# Fitting an antibody to an acidic loop and its flanking surfaces

A flexible loop rich in carboxylates is well served by water, and a binder that covers it must replace that solvation with partners of its own. The Rho termination factor N-terminal domain-containing protein from Acinetobacter poses this problem, presenting an acidic loop flanked by helices and strands that mix charged and nonpolar side chains.

Target: MKTTVVIALTSAVVIEGEIRKKGDEVEVSHALAQDLLRRGRGTLVEGDAEDQEIDLATLTKAQLIDFALQEYELELDASLTKDKLIEAIQAAAEAE

Starting antibody Fv: VH: QVQLVQSGAEVKKPGSSVKVSCKASGYIFNLYPISWVRQAPGQGLEYLGYINLQKDRINYNDKFKGRVTITADKSTSTAYMELSSLRSEDTAVYYCARNGTVRGKPAVAVWGQGTMVTVSS VL: DVVMTQSPLSLPVTLGQPASISCRSSQSLDLEGGPTYLYWFQQRPGQSPRRLIYKVSNRDSGVPDRFSGSGSGTDFTLKISRVEAEDVGVYYCMQKLYRDRTFGQGTKLEIK

Modelled complex:
Amino acid sequence: MKTTVVIALTSAVVIEGEIRKKGDEVEVSHALAQDLLRRGRGTLVEGDAEDQEIDLATLTKAQLIDFALQEYELELDASLTKDKLIEAIQAAAEAE
Amino acid sequence: QVQLVQSGAEVKKPGSSVKVSCKASGYIFNLYPISWVRQAPGQGLEYLGYINLQKDRINYNDKFKGRVTITADKSTSTAYMELSSLRSEDTAVYYCARNGTVRGKPAVAVWGQGTMVTVSS
Amino acid sequence: DVVMTQSPLSLPVTLGQPASISCRSSQSLDLEGGPTYLYWFQQRPGQSPRRLIYKVSNRDSGVPDRFSGSGSGTDFTLKISRVEAEDVGVYYCMQKLYRDRTFGQGTKLEIK
């Protein structure tokens, strides 16, 4: 019972006699989680939400420049597009 | 540069509550999840929960369901963990930690210094 | 809860010699199509915990290459190829696949 995996459903599924909808997050056993993943009926909620990818697209260019400096000591040119700033940050993260 | 500074040690009576603060500096506070872990004296680590302001998500360890409340204040860059109905077995050092990934690789790990909470009569 | 069992609980090692710590989970940590969420932490005396290894085998930033992780399913290992004095401390494995993440009980590494 306490040994559950969280799966985000990508289609409607019957689980323990109840219809669960696309987009529902369900707590299921390892065996059922594996079955749902194999059938393409869900995706693993990114392991733990605290380890989720930081969404850099939500930042302004000024914030992206601050982020690059603070996290990677990377000085980025303000003339770069937002997409180029994000690409540079991601490259720095991979080089770590 | 990147820091998490926790509030000072507390001595509490059984049945009361404690609220530990975790003030962040040197980074953009609400981009990163903050998790909470405790360690009883001479014991191992135990997870309490996390808050992710970017995803509007809070999660608690079921062991503590109903006793732990995790919150954050963006304006002061401070996360809080409150534990209610305190018992002697809640005596522990409480830690906050910053998490998150960039392109699947963990951001620089940052932990608070720990807050000792002692529950005794 | 998923129980994480470490072996040994106490590990005296001679400087310069290898060390190996085992971690066994009560449930498989593998799921098809995803990474294996098994982590190793180090806690030096009087300090906060420090992440060493994430997702089985990836060293965190600043972790010396003498540390390595391996394993799959329910069986995982942390190895130190040549123990140094600074490696003294307690080592914990931890899983983040199951909803209520859990730590192993810890392995205390000491220089004998």

All structures and binding outcomes here are computed rather than measured. Numbering is sequential along each chain; binder residues are marked VH or VL, and unmarked residues belong to the target. Each variant is compared with its parent, the best design so far.

## Asparagine in place of VH Gln54 and glycine in place of VH Val102

The predicted verdict on this pair is neutral for binding, so the starting design remains the parent. In CDR-H2, asparagine loses glutamine's hydrogen bonds to Thr58 and the Asp55 backbone. In CDR-H3, glycine gives up valine's packing against Phe67 and Ala93. The contacts do not explain why these losses are tolerated.

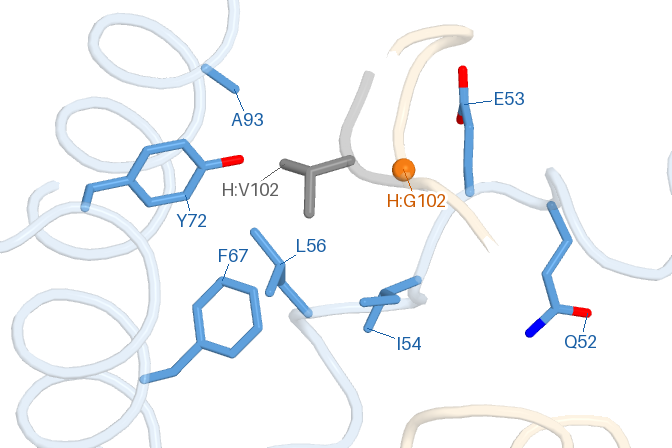
Glycine in place of VH Val102, with the old side chain gray, the new residue orange, and target residues including Phe67 and Ala93 blue. Here and below, any dashes link polar atoms that lie close in one sampled model; the text follows the consensus of the predictions, so the two can differ.

## Tyrosine in place of VL Lys96

With this swap, the complex is predicted to form as readily as before. The CDR-L3 lysine makes salt bridges with Glu50 and Asp51, whereas tyrosine lies against Gly47, Asp48 and Asp51. Packing may compensate for the lost charge pairing. The parent keeps lysine.

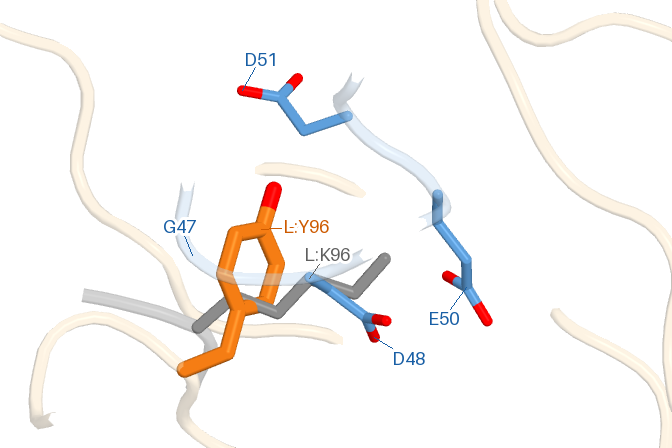
Tyrosine in place of VL Lys96, beside Gly47, Asp48, Glu50 and Asp51.

## Leucine in place of VH Thr101

Carrying leucine here, the binder is expected to attach with equal firmness, and threonine stays. Hydrogen bonds from this CDR-H3 residue to Asp51 and Glu53 give way to broader packing along the loop. Its backbone still pairs with Gln52 and Ile54, so the hydroxyl appears dispensable.

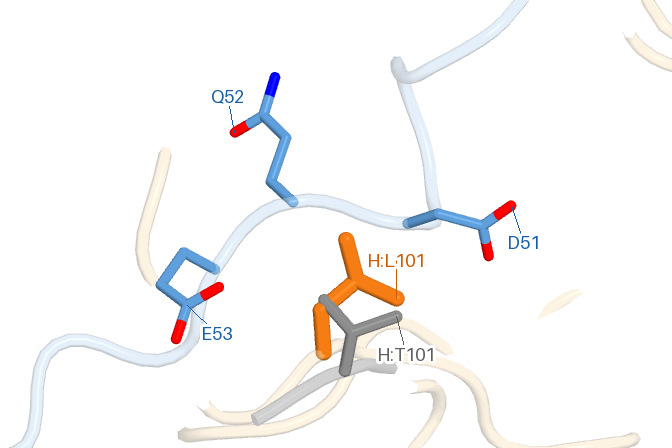
Leucine in place of VH Thr101, alongside Asp51, Gln52 and Glu53.

## Arginine in place of VH Tyr32

The computed outcome is no change in engagement, and the swap is set aside. In CDR-H1, tyrosine contacts Ile54, Phe67 and Glu71, hydrogen bonding to the last. Arginine retains Ile54 and forms a salt bridge with Glu71, which may offset losing Phe67.

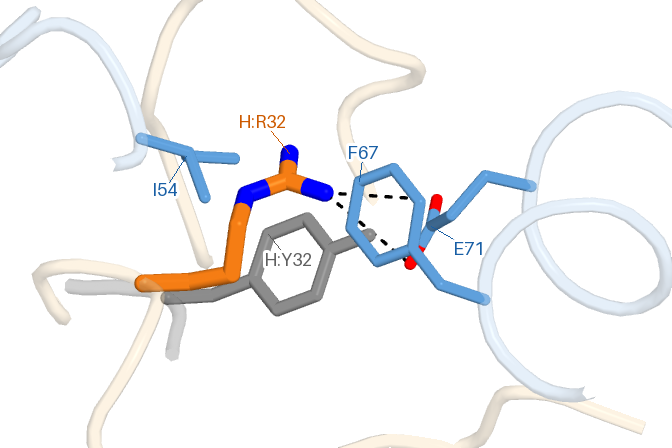
Arginine in place of VH Tyr32, with Ile54, Phe67 and Glu71.

## Leucine in place of VL Asp30

Binding is expected to stay level with the parent, which is retained. This CDR-L1 position hydrogen bonds to His30 through its backbone, as both aspartate and leucine can.

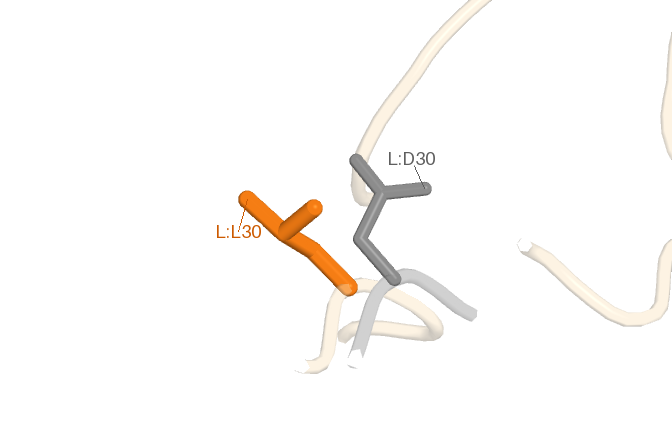
Leucine in place of VL Asp30, with no target residue close enough to show.

## Glutamate in place of VH Ala107

This variant is modelled as neutral for binding and is not carried forward. Neither residue makes a steady target contact from this CDR-H3 position, which may explain why an extra negative charge is tolerated.

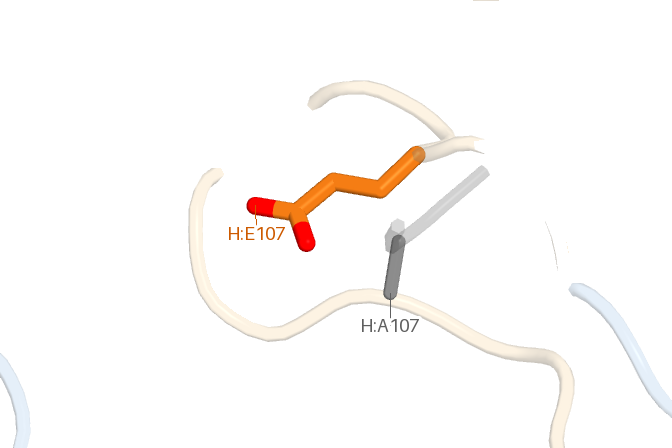
Glutamate in place of VH Ala107, with the old binder overlaid on the new pose and no target residue within drawing range.

## Threonine in place of VL Tyr37

After this swap, the modelled complex forms just as readily, and the parent stands. The CDR-L1 tyrosine rests against Leu44 and Gly47, while the shorter threonine has no steady contact. The ring seems to contribute little in this parent.

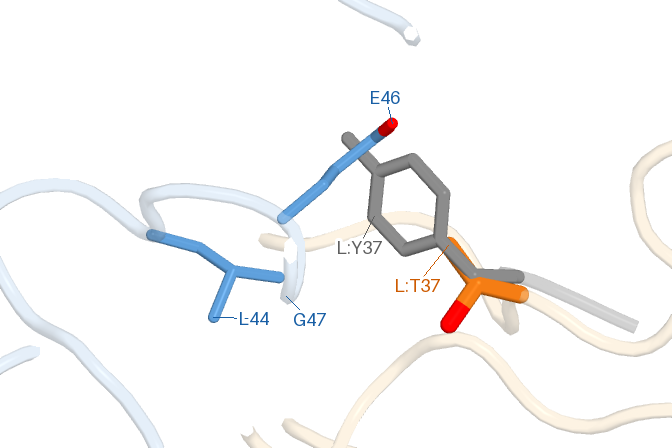
Threonine in place of VL Tyr37, near Leu44, Glu46 and Gly47.

## Histidine in place of VL Tyr37

With histidine, the binder is predicted to hold equally firmly. The smaller ring keeps the Gly47 contact but loses Leu44. As with threonine, the position appears permissive, and tyrosine remains.

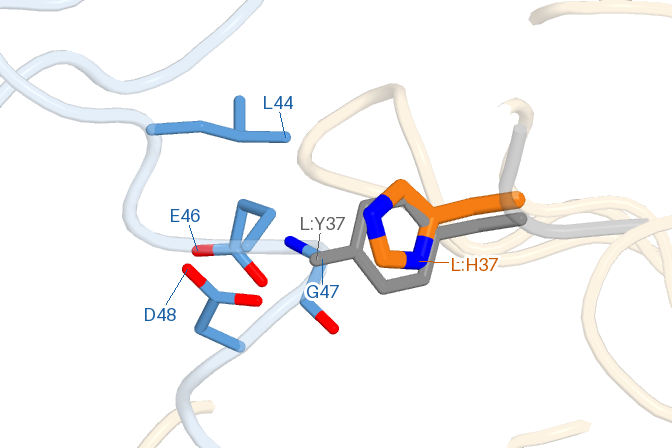
Histidine in place of VL Tyr37, near Leu44, Gly47 and Asp48.

## Serine in place of VL Glu32

Predicted engagement is unchanged, as is the parent. Serine gives up a CDR-L1 salt bridge with Arg38, preserves the backbone hydrogen bond to Gln34 and touches Leu37. The ion pair may do little more than repay its cost in desolvation.

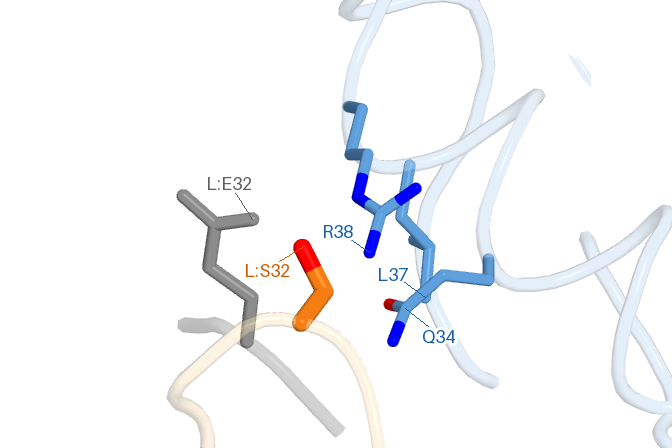
Serine in place of VL Glu32, with Gln34, Leu37 and Arg38.

## Proline in place of VH Gly100 and valine in place of VH Thr101

This variant is expected to bind on a level with the parent, and neither swap is kept. The backbone hydrogen bond with Glu50 passes from VH Gly100 to VH Val101, while the pairing with Gln52 and Ile54 disappears. CDR-H3 seems to accept a shifted alignment along the acidic loop.

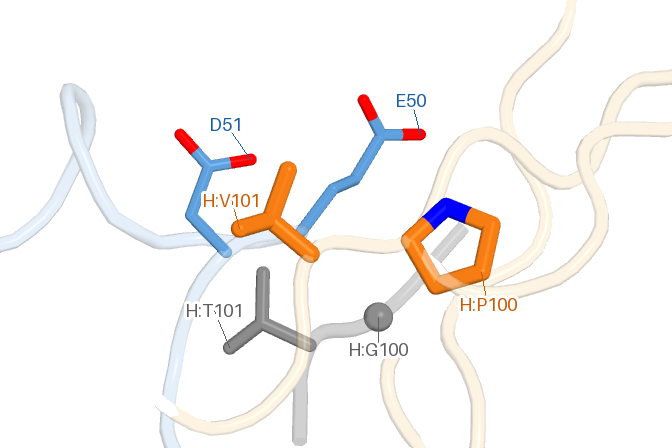
Proline and valine in place of VH Gly100 and VH Thr101, near Glu50 and Asp51, with the old binder overlaid on the new pose.

## Lysine in place of VH Arg103

This swap is predicted to stabilize binding, and the variant becomes the parent. Like arginine, the CDR-H3 lysine lies against Gln90, pairs with Glu94 and bonds to Glu53 through its backbone, but it loses the hydrogen bond to Gln90.

Elsewhere, VH Tyr47 gains a hydrogen bond to Glu50, while Glu46 acquires a hydrogen bond from VH Tyr50 and a salt bridge with VH Arg57. The benefit may therefore be indirect, arising from a better seating of the acidic loop.

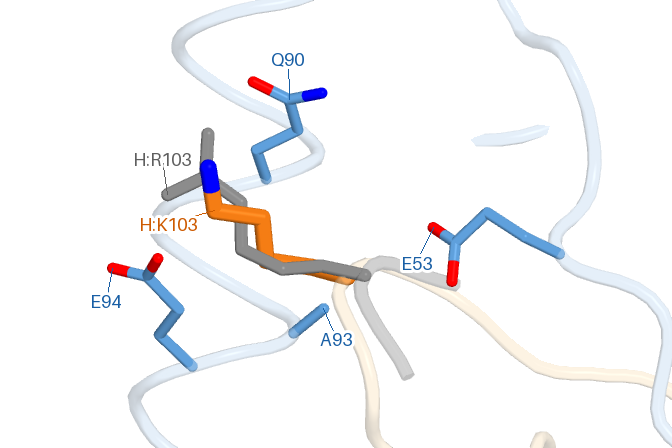
Lysine in place of VH Arg103, with Glu53, Gln90 and Glu94.

## Serine in place of VL Arg99

Upon this swap, the complex is predicted to form less readily, so arginine stays. Serine keeps the CDR-L3 backbone pairing with Thr4 and adds a hydrogen bond there, but loses the Val6 packing and Glu27 salt bridge. The parent's new bonds to Glu46 and Glu50 also vanish. VH Asp62 now lies near Glu27, suggesting that repulsion adds to the cost.

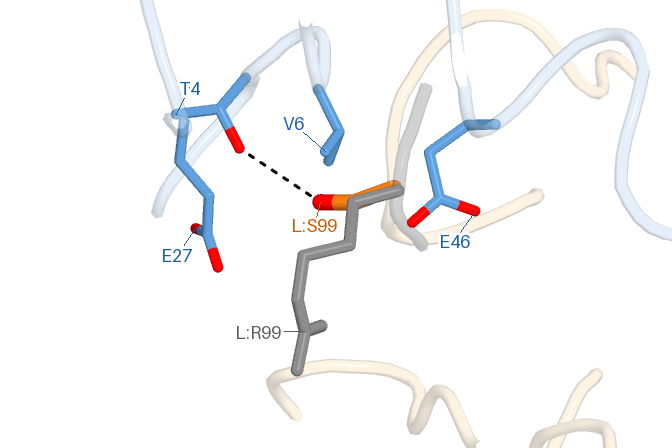
Serine in place of VL Arg99, with Thr4, Val6 and Glu27.

## Phenylalanine in place of VH Tyr32 and asparagine in place of VH Lys55

Carrying both swaps, the binder is expected to attach more firmly, and this variant becomes the parent. Phenylalanine keeps the contacts with Ile54 and Phe67 and rests against Glu71 instead of hydrogen bonding to it. In CDR-H2, asparagine turns lysine's simple contact with Gln52 into a hydrogen bond, as suits a pair of amides. Either swap, or both, could supply the gain.

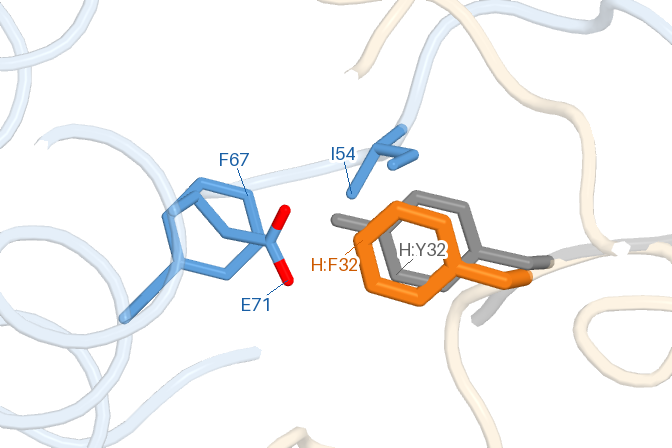
Phenylalanine in place of VH Tyr32, with Ile54, Phe67 and Glu71.

## Glutamate in place of VH Arg57 and asparagine in place of VH Val102

The computed outcome is a large loss of engagement, and both swaps are dropped. Reversing the CDR-H2 charge removes salt bridges with Glu25 and Glu46. Asparagine trades valine's nonpolar contacts with Phe67 and Ala93 for a hydrogen bond to Tyr72. The earlier tolerance of glycine at VH position 102 points toward the charge reversal, but burying an amide could also be costly, and neither swap is tested alone.

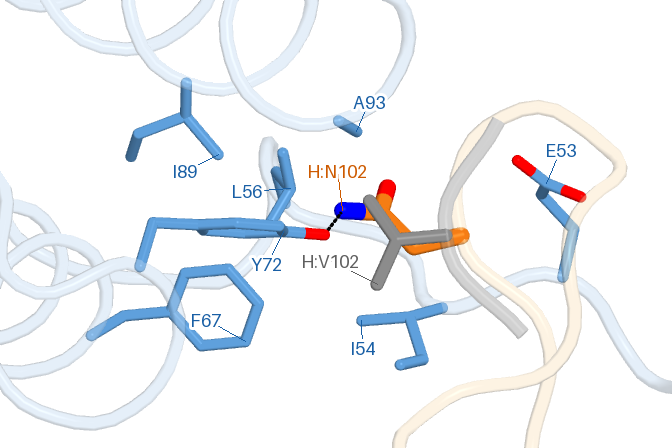
Asparagine in place of VH Val102, among Ile54, Phe67, Tyr72 and Ala93.

## Threonine in place of VH Gly26 and glycine in place of VL Arg101

Binding is expected to decrease relative to the parent, which is retained. Threonine adds CDR-H1 packing against Gln70, but glycine removes the CDR-L3 salt bridges with Glu46 and Glu50. Losing those ion pairs plausibly outweighs the new packing, although the effects cannot be separated.

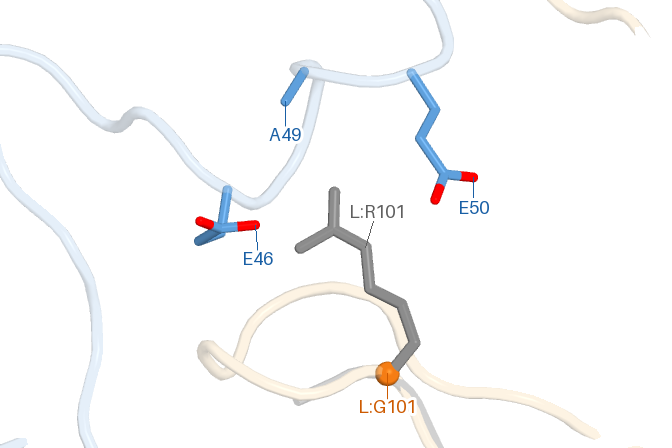
Glycine in place of VL Arg101, near Glu46, Ala49 and Glu50.

## Serine in place of VH Asn99

The predicted verdict is destabilizing for binding, and asparagine remains. This CDR-H3 asparagine only grazes Glu50 and Asp51, whereas serine hydrogen bonds to Asp51 and the Glu50 backbone. However, VH Tyr47 loses its bond to Glu50 and VH Tyr50 its bond to Glu46. The new local bonds may draw the loop away from better partners.

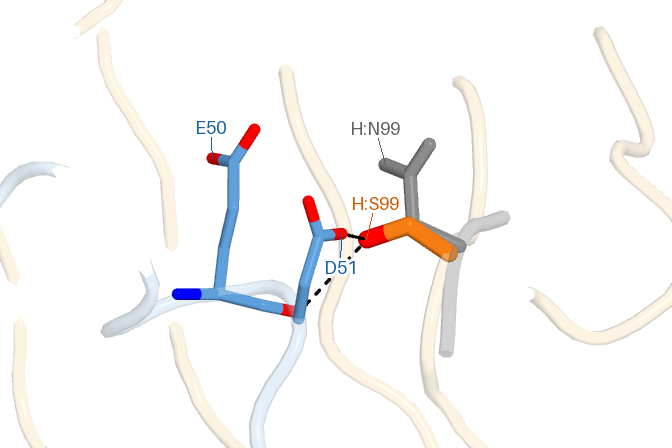
Serine in place of VH Asn99, beside Glu50 and Asp51.

## Proline in place of VH Asn99

With proline, the modelled complex forms far less readily, and the parent again stands. The ring presses against Glu50, but the same tyrosine hydrogen bonds are lost as with serine. Both swaps may unseat the acidic loop, with proline's constrained backbone perhaps adding to the penalty.

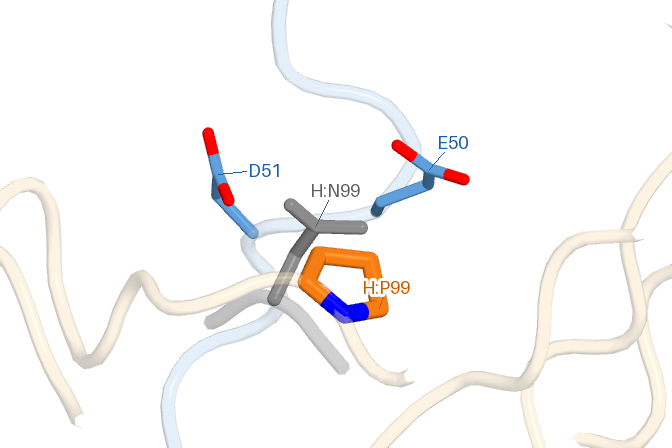
Proline in place of VH Asn99, beside Glu50 and Asp51.

## Alanine in place of VH Pro33

Bearing alanine, the binder is predicted to attach more firmly, and the swap is kept. Both residues touch Glu50 from CDR-H1. Around that glutamate, VH Asn99 gains packing, while VH Ser35 loses a hydrogen bond and VH Tyr47 loses packing. A less constrained backbone may help, but the contacts offer no clear explanation.

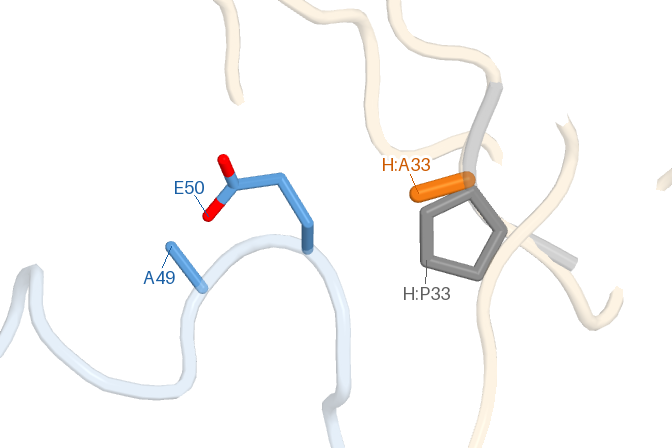
Alanine in place of VH Pro33, beside Ala49 and Glu50.

## The resulting design and what the target favors

The best design carries four swaps, all in VH: phenylalanine in place of VH Tyr32, alanine in place of VH Pro33, asparagine in place of VH Lys55 and lysine in place of VH Arg103. Its predicted binding is far better than that of the starting design, and its interface is modelled with confidence.

Final Fv: VH: QVQLVQSGAEVKKPGSSVKVSCKASGYIFNLFAISWVRQAPGQGLEYLGYINLQNDRINYNDKFKGRVTITADKSTSTAYMELSSLRSEDTAVYYCARNGTVKGKPAVAVWGQGTMVTVSS VL: DVVMTQSPLSLPVTLGQPASISCRSSQSLDLEGGPTYLYWFQQRPGQSPRRLIYKVSNRDSGVPDRFSGSGSGTDFTLKISRVEAEDVGVYYCMQKLYRDRTFGQGTKLEIK

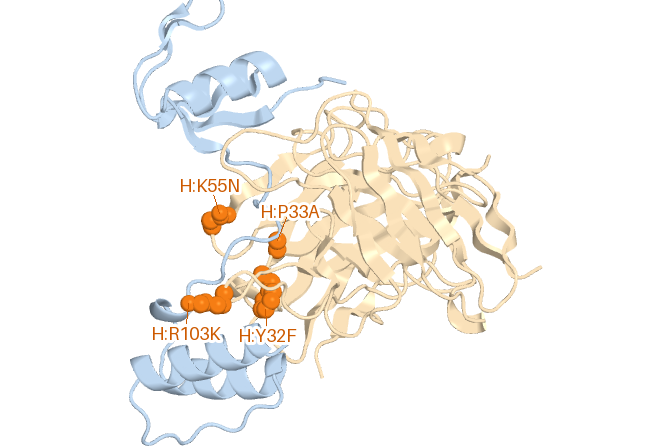
The whole final complex, with the target pale blue, the binder pale orange and side chains that differ from the start as orange spheres.

The predictions favor meeting the target's carboxylates with long cationic side chains and hydrogen bond donors. VH Arg57 pairs with Glu25 and Glu46, VL Arg101 with Glu46 and Glu50, and VL Arg99 with Glu27, while VH Tyr47 and VH Tyr50 bond to Glu50 and Glu46 respectively. Beside Glu50, the preferred residues are a small VH Ala33 and the amide of VH Asn99.

Farther along the site, the favored design covers Ile54 and Phe67 with nonpolar VH Leu31, VH Phe32 and VH Val102, offers VH Asn55 to Gln52, and lays VH Lys103 against Gln90 and Glu94. VL positions 30, 32, 37 and 96 and VH positions 101 and 107 appear more forgiving, at least in the starting design.

The predictions argue against serine or proline at VH position 99 and against removing the arginines that face Glu25, Glu27, Glu46 and Glu50, although only VL Arg99 is tested alone. A new local hydrogen bond seems a poor bargain when it costs Glu46 and Glu50 their partners.